The site on the target, a polyketide cyclase from Streptomycetaceae, posed a mixed chemical problem. A largely nonpolar helical stretch lay beside lysines and arginines, so a binder had to cover a greasy surface while accommodating positive charge. All structures were computed, and every change in binding was predicted rather than measured.

The target sequence was: MVNVSRQFTVATPMPVIIEYLKDFSRTEEWDPGTKSCTRIGSGAVEVGARWRNVSVFRGKETELTYRLVDLAANRVVFVGENKSVTTSDDISLAPAPGGTEVTYRAVLDFKGPLKLVAPFLGREFERLADEVEKQLPRILEELPGAAG

The starting design, a helical minibinder of 94 residues, was: SEMERMARMSREELAEFLRREMAEYRDDLEFLENSKELLEDLLEEHRAEERRRRNPRRYEGLSPEEIEEILEVLIEVLEELIERQKERMRRRRQ

Co-folded model of the target and the binder:
């Protein structure tokens, strides 16, 4: 099992952050590992919404089905799955001086042969998390209503 | 850790353990091939990083040589499972 976590503060109000992050297709904008992320089905984004996510990991495309499993005023949680891995992306918010503190916590539970060497796979996820920590705050502060 | 347990096994014990752990996936050729390819890339990166390093570095309590052996044996087991599945598919087509 691999865990990565990053924390940063942005000026953006919590409702603006939640409205943006609840739509997992937005990972195309802030997650450098995501090649495409497409809503499966239609309608409002609420718990149970799903996406087809195509990511690049170590130069290889991989597809996961993601589901929104928790949506609150201060939190969104997504679970992704394919044959190789189950993931949890847990993003929580708290008030902070100057805005909102964002805590991004990813858990990756590899299956089969990859489970046995999961600690080595964690190094690539640390690198990806470093890039998210650079891009996501910038994106959030550029949103309409960010100053608000 | 699970990797520490594997590092204490003989090569033969490790291969047998990995065959048992992988038996569930023996019929999924695509998964086996994709896993092997990813692990081969990981092994290459490990070897490249160790060539750059002046001093041995342990990871999760394992030496670079223990890590390399675990990756090598796992790849060998995957090769074996892939070949067996390809043979089963050939026999079914006959």
């Amino acid at each position: 099992m691999v865990n990565v976590s990053r924390q940063f503060t942005v000026a953006t109000p919590m409702p603006v952050i939640i409205e943006y992050l609840k739509d997992f297709s937005r990972t195309e904008e802030w997650d450098p590992g995501t090649k495409s992320c497409t809503r499966i089905g239609s309608g409002a984004v609420e718990v149970g919404a799903r996406w087809r996510n195509v990511s690049v990991f170590r130069g290889k495309e991989t597809e996961l089905t993601y589901r929104l499993v928790d949506l609150a005023a201060n939190r969104v949680v997504f679970v992704g799955e394919n044959k190789s891995v189950t993931t949890s992306d847990d993003i929580s918010l708290a008030p902070a001086p100057g805005g909102t503190e964002v805590t991004y916590r990813a858990v990756l539970d590899f299956k089969g042969p990859l489970k046995l060497v999961a600690p080595f796979l964690g190094r690539e996820f640390e690198r990806l998390a470093d890039e998210v920590e650079k891009q996501l705050p910038r994106i959030l502060e550029e949103l309409p209503g960010a100053a608000g | 850790s699970e990797m520490e347990r594997m590092a204490r096994m003989s090569r033969e014990e490790l291969a047998e353990f990995l065959r048992r752990e992988m038996a569930e996936y023996r019929d999924d050729l695509e998964f086996l091939e994709n896993s092997k390819e990813l692990l081969e890339d990981l092994l290459e990166e490990h070897r490249a990083e160790e060539r750059r390093r002046r001093n041995p570095r342990r990871y999760e309590g394992l030496s670079p040589e223990e890590i390399e052996e675990i990756l090598e044996v796992l790849i060998e087991v995957l090769e074996e499972l892939i070949e067996r599945q390809k043979e089963r598919m050939r026999r079914r087509r006959q």

Each mutant was made from the best design so far and compared with it, and its replacements were carried forward only if it improved on that design.

Y25→W with S35→W left the binder's predicted hold on the target about as it was. W25 gave up the tyrosine's hydrogen bond to the target's G112 backbone and lay against K83 and K111. Where the small serine had only grazed the target, W35 reached S84, F110, L114 and V117. Binder F31 and L38 lost some packing, however, which may have offset the added surface.

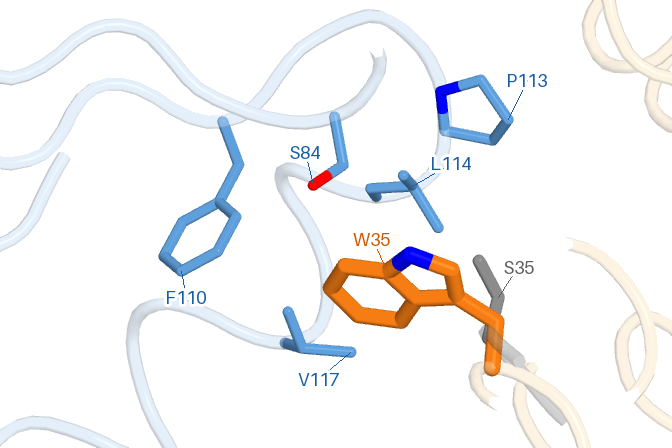
S35→W is shown near target S84, F110, P113, L114 and V117, with the old side chain gray, the new one orange and the target's residues blue. These views use one predicted model apiece and draw its polar contacts as dashes; the text counts only contacts that most of the models share.

M3→I with L42→N was expected to weaken the complex. Position 3 shifted from target P119 to V117 and F120. L42 had rested on target F120 and L121, whereas N42 touched R58 and L121 and hydrogen-bonded to the F120 backbone. That bond may not have repaid the cost of placing an amide against nonpolar side chains.

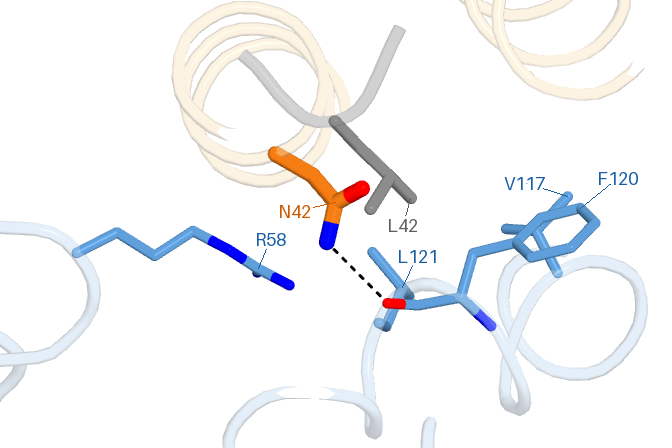
L42→N is shown with target R58, V117, F120 and L121.

The binder was next changed by S35→N and Y59→L, and predicted binding was enhanced. N35 settled against target P113, which the serine had scarcely reached. L59, in a loop, kept the tyrosine's packing on target P119 and F120 but lost its hydrogen bond to the P119 backbone, suggesting that nonpolar contact sufficed there. Both replacements were carried forward, and their separate contributions remained unknown.

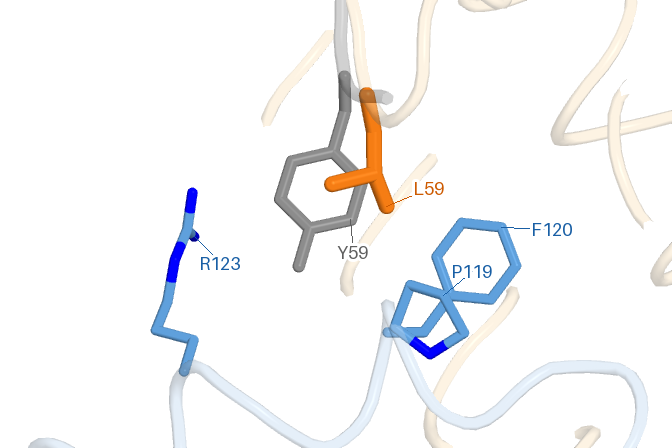
Y59→L is shown with target P119, F120 and R123.

Following D28→Y and R57→D, the binder was predicted to bind less tightly. D28 had formed a salt bridge with target K83, and the tyrosine found no lasting partner. Removing binder R57 relieved a like-charge approach to target R123, but the aspartate made no steady contact either. The lost salt bridge was the likelier cost.

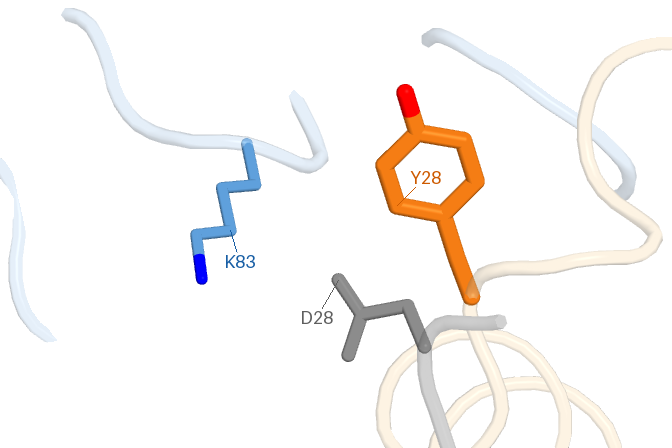
D28→Y is shown with target K83.

The computed outcome of I67→R with L74→I was essentially no change in engagement of the target. R67 still lay on target F120, presumably through the hydrocarbon part of its side chain. I74 only brushed target P113 and V117, where leucine had packed on P113, so a slightly looser fit seemed tolerable.

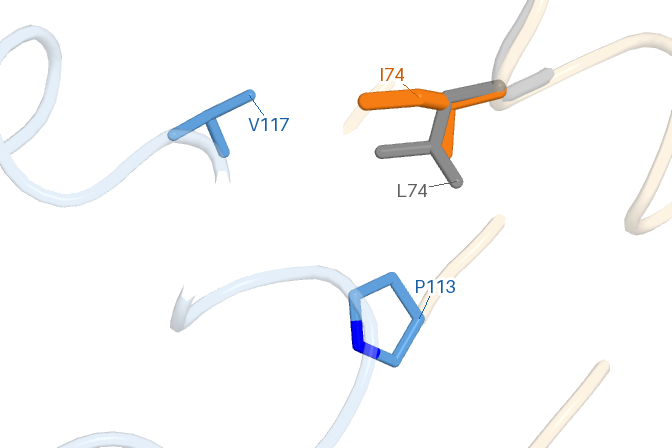
L74→I is shown with target P113 and V117.

N35→I with L74→Y made the modelled hold much looser. I35 moved from target P113 to L114, while Y74 hydrogen-bonded to the P113 backbone and reached L116 and V117. Meanwhile, binder M22 lost its contact with target G112, and Y25 lost its hydrogen bond there. The larger ring or the branched isoleucine may have unsettled the fit around that glycine.

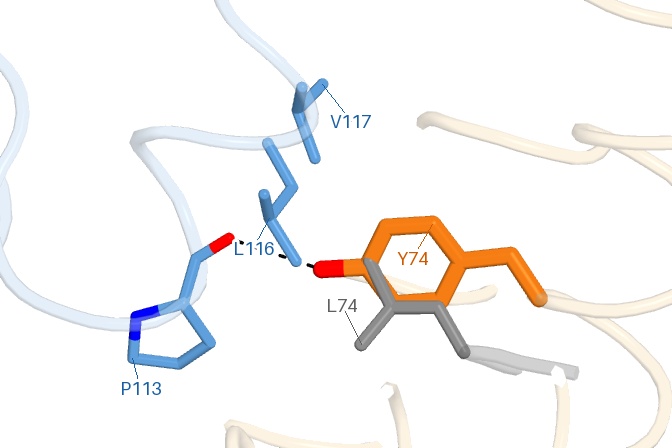
L74→Y is shown with target P113, L116 and V117.

E2→Q with F31→W was expected to give a weaker complex. Q2 made fuller contact with target L116. W31 kept the phenylalanine's contacts with target K83 and P113 and hydrogen-bonded to S84, but no longer touched G112. Binder M22 and L78 also lost contact with G112 and P113, respectively, suggesting that the indole was too bulky for this spot.

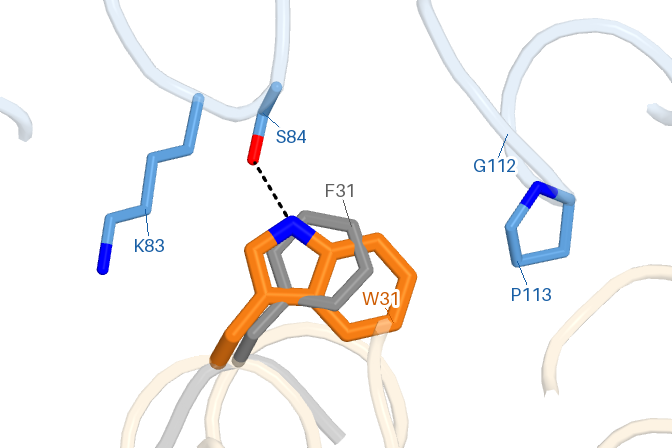
F31→W is shown with target K83, S84, G112 and P113.

Introducing N35→D and I67→V had no net effect on predicted binding. D35, similar in shape to asparagine, stayed on target P113 and also touched L114. The smaller V67 still reached target F120. Both replacements thus preserved the existing packing.

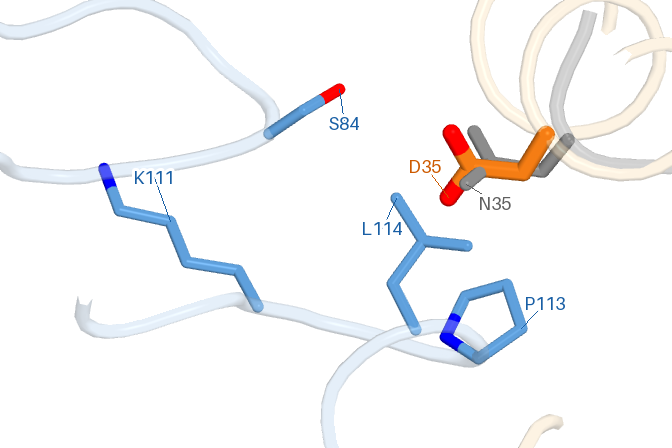
N35→D is shown with target S84, K111, P113 and L114.

After E49→K and L78→M, the binder was predicted to bind about as tightly as the best design so far. The flexible M78 took over leucine's contact with target P113. K49 exchanged a salt bridge with target R123 for packing against it, and brought positive charge near both R123 and R127. The charge reversal was tolerated, perhaps because water screened these groups.

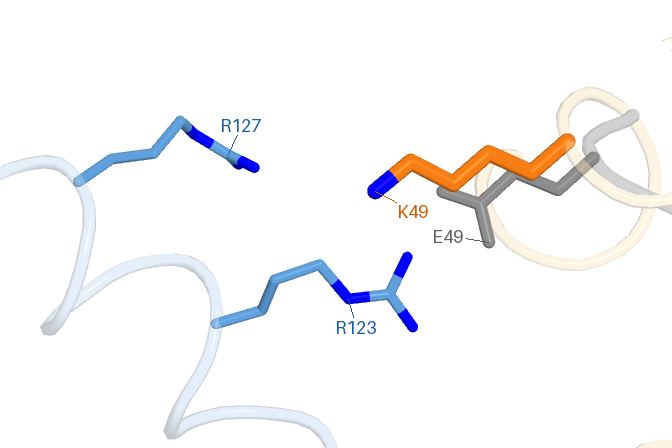
E49→K is shown with target R123 and R127.

For F31→I with I67→Y, the computed outcome was a loss in engagement. Y67 remained on target F120, as the other side chains tried there had. I31 retained only target K83, giving up G112 and P113. Together with the tryptophan mutant, this suggested that phenylalanine had a suitable size and shape for position 31, although neither replacement was tested alone.

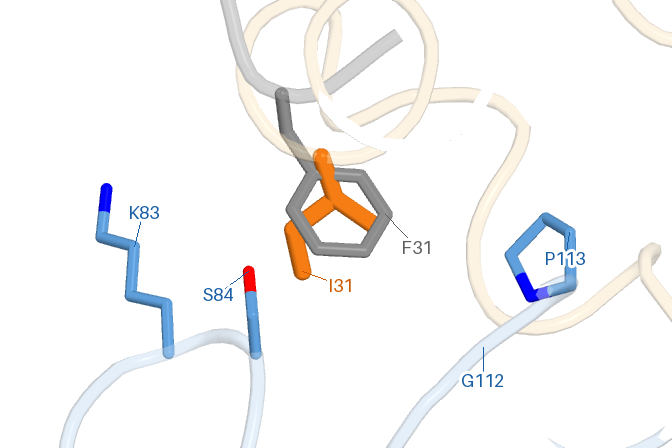
F31→I is shown with target K83, S84, G112 and P113.

E2→Y with N34→F tightened the predicted hold. Y2 packed against target K115 and L116, where glutamate had only skimmed L116. F34 lay against target K60, where asparagine had made no steady contact. Aromatic rings can cover the hydrocarbon stem of a lysine while leaving its charge in water, which may have helped at either position. Both replacements were carried forward.

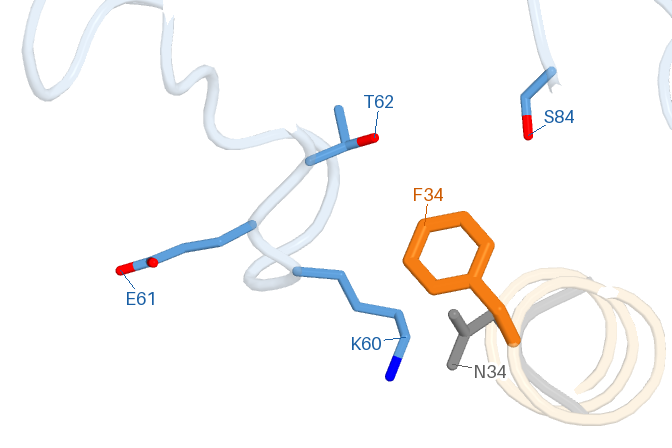
N34→F is shown with target K60, E61, T62 and S84.

D41→E with L59→F was expected to weaken the complex. D41 had both packed against target R58 and formed a salt bridge with it. The longer glutamate lay against K60 instead, and binder E45 also lost its packing on R58. F59 touched the same target residues as leucine, P119 and F120, so the disruption around R58 was the more visible cost.

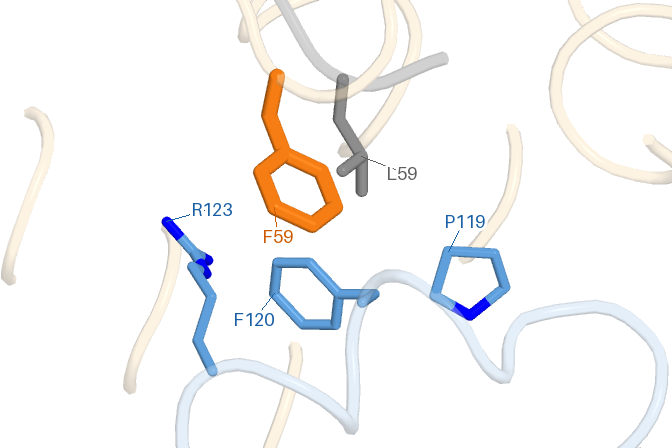
L59→F is shown with target P119, F120 and R123.

When the binder received M22→F and E45→D, predicted binding was impaired. F22 kept target P113 but traded G112 for L116, and binder L74 lost its contact with P113. D45 stayed on target R58 and added a salt bridge to it. The rigid ring may have fitted around the proline less well than methionine, outweighing any benefit from the charge pair.

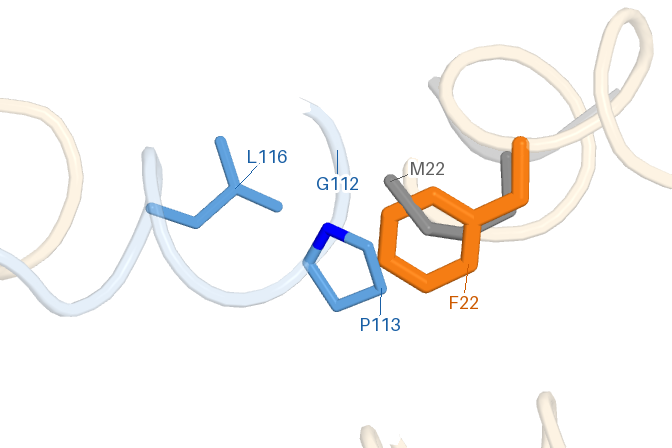
M22→F is shown with target G112, P113 and L116.

Following L38→W and L59→F, the binder was predicted to hold the target less tightly. W38 kept target F57 and L114 and gained S84, but gave up R58 and K60, while binder D41 lost its salt bridge to R58. F59 extended its contacts from target P119 and F120 to R123. Both mutants containing F59 had also disturbed the pairing with R58, so the two possible causes could not be separated.

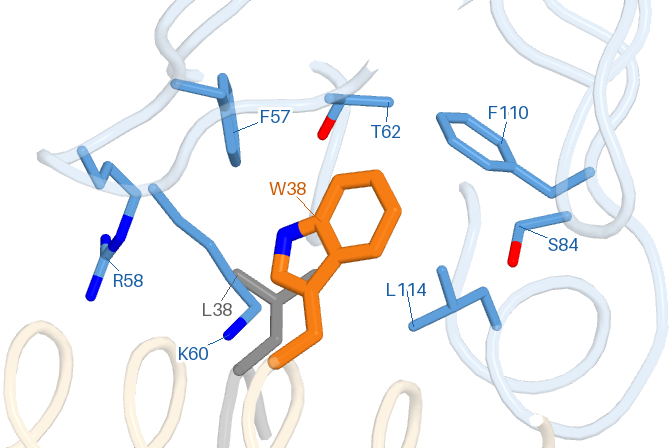
L38→W is shown with target F57, R58, K60, T62, S84, F110 and L114.

The computed outcome of M22→G with D28→S was a large loss. Glycine removed the side chain that had covered target G112 and P113, and it also tends to destabilize helices. Serine could not maintain the salt bridge and scarcely reached target K83. Binder F31 lost its contact with P113 as well, so this region probably suffered in both packing and charge pairing.

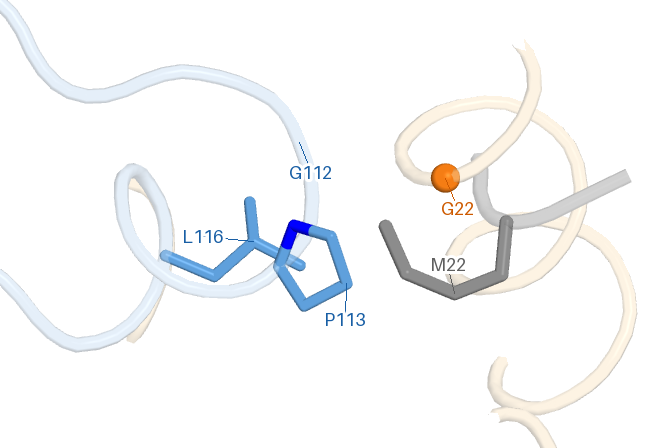
M22→G is shown with target G112, P113 and L116.

Y25→F with L78→Y left the predicted hold far looser. F25 still lay on target G112 but lacked the hydroxyl that had bonded to its backbone. Y78 remained on target P113, while binder M22 lost contact with G112. The earlier W25 mutant had lacked the same hydrogen bond without a net penalty, so crowding by Y78 may have contributed.

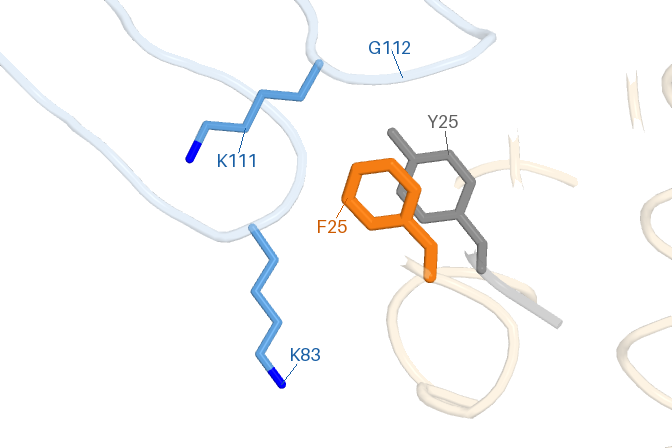
Y25→F is shown with target K83, K111 and G112.

F34→W with E60→I was expected to strengthen the complex. W34 kept the contact with target K60, extended to T62 and hydrogen-bonded to the E61 backbone, which a phenyl ring cannot do. Binder I60 covered target F120 as well as P119, plausibly suiting that nonpolar pair better than glutamate had, although binder M3 and L59 lost contact with P119. Both replacements were kept.

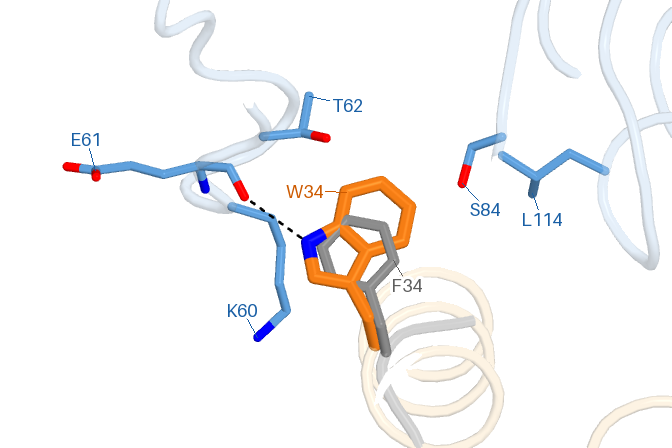
F34→W is shown with target K60, E61, T62, S84 and L114.

This mutant was the best design overall and was predicted to bind far better than the start, from which it differed by E2→Y, N34→W, S35→N, Y59→L and E60→I.

Its sequence was: SYMERMARMSREELAEFLRREMAEYRDDLEFLEWNKELLEDLLEEHRAEERRRRNPRRLIGLSPEEIEEILEVLIEVLEELIERQKERMRRRRQ

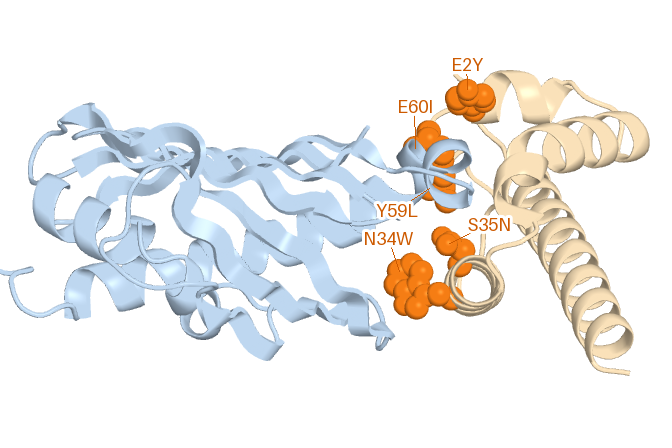
The final complex is shown with the target pale blue, the binder pale orange and the side chains that differ from the start as orange spheres.

Because replacements came in pairs, the preferences at single positions remained inferences. Around target G112 and P113, the predictions favored a close fit from binder M22, Y25 and F31, supported by asparagine or aspartate at 35 and medium-sized nonpolar side chains at 74 and 78. Along the target's nonpolar stretch from L114 to L121, they favored leucine at binder positions 38, 42 and 59 and isoleucine at 60, while position 67 accepted several side chains. The target's lysines appeared to suit both aromatic and acidic partners, with binder Y2 on K115, W34 on K60 and the adjoining strand, and D28 paired with K83. Target R58 was best matched with binder D41 and E45 left in place, whereas the charge at binder position 49 seemed dispensable.

The predictions argued against larger rings at binder positions 22, 31, 38, 74 and 78, against stripping the side chain from 22, against a polar residue at 42, and against losing the salt bridges to target K83 and R58. Added bulk was favored mainly where the binder had made little contact and could gain it without displacing its neighbors.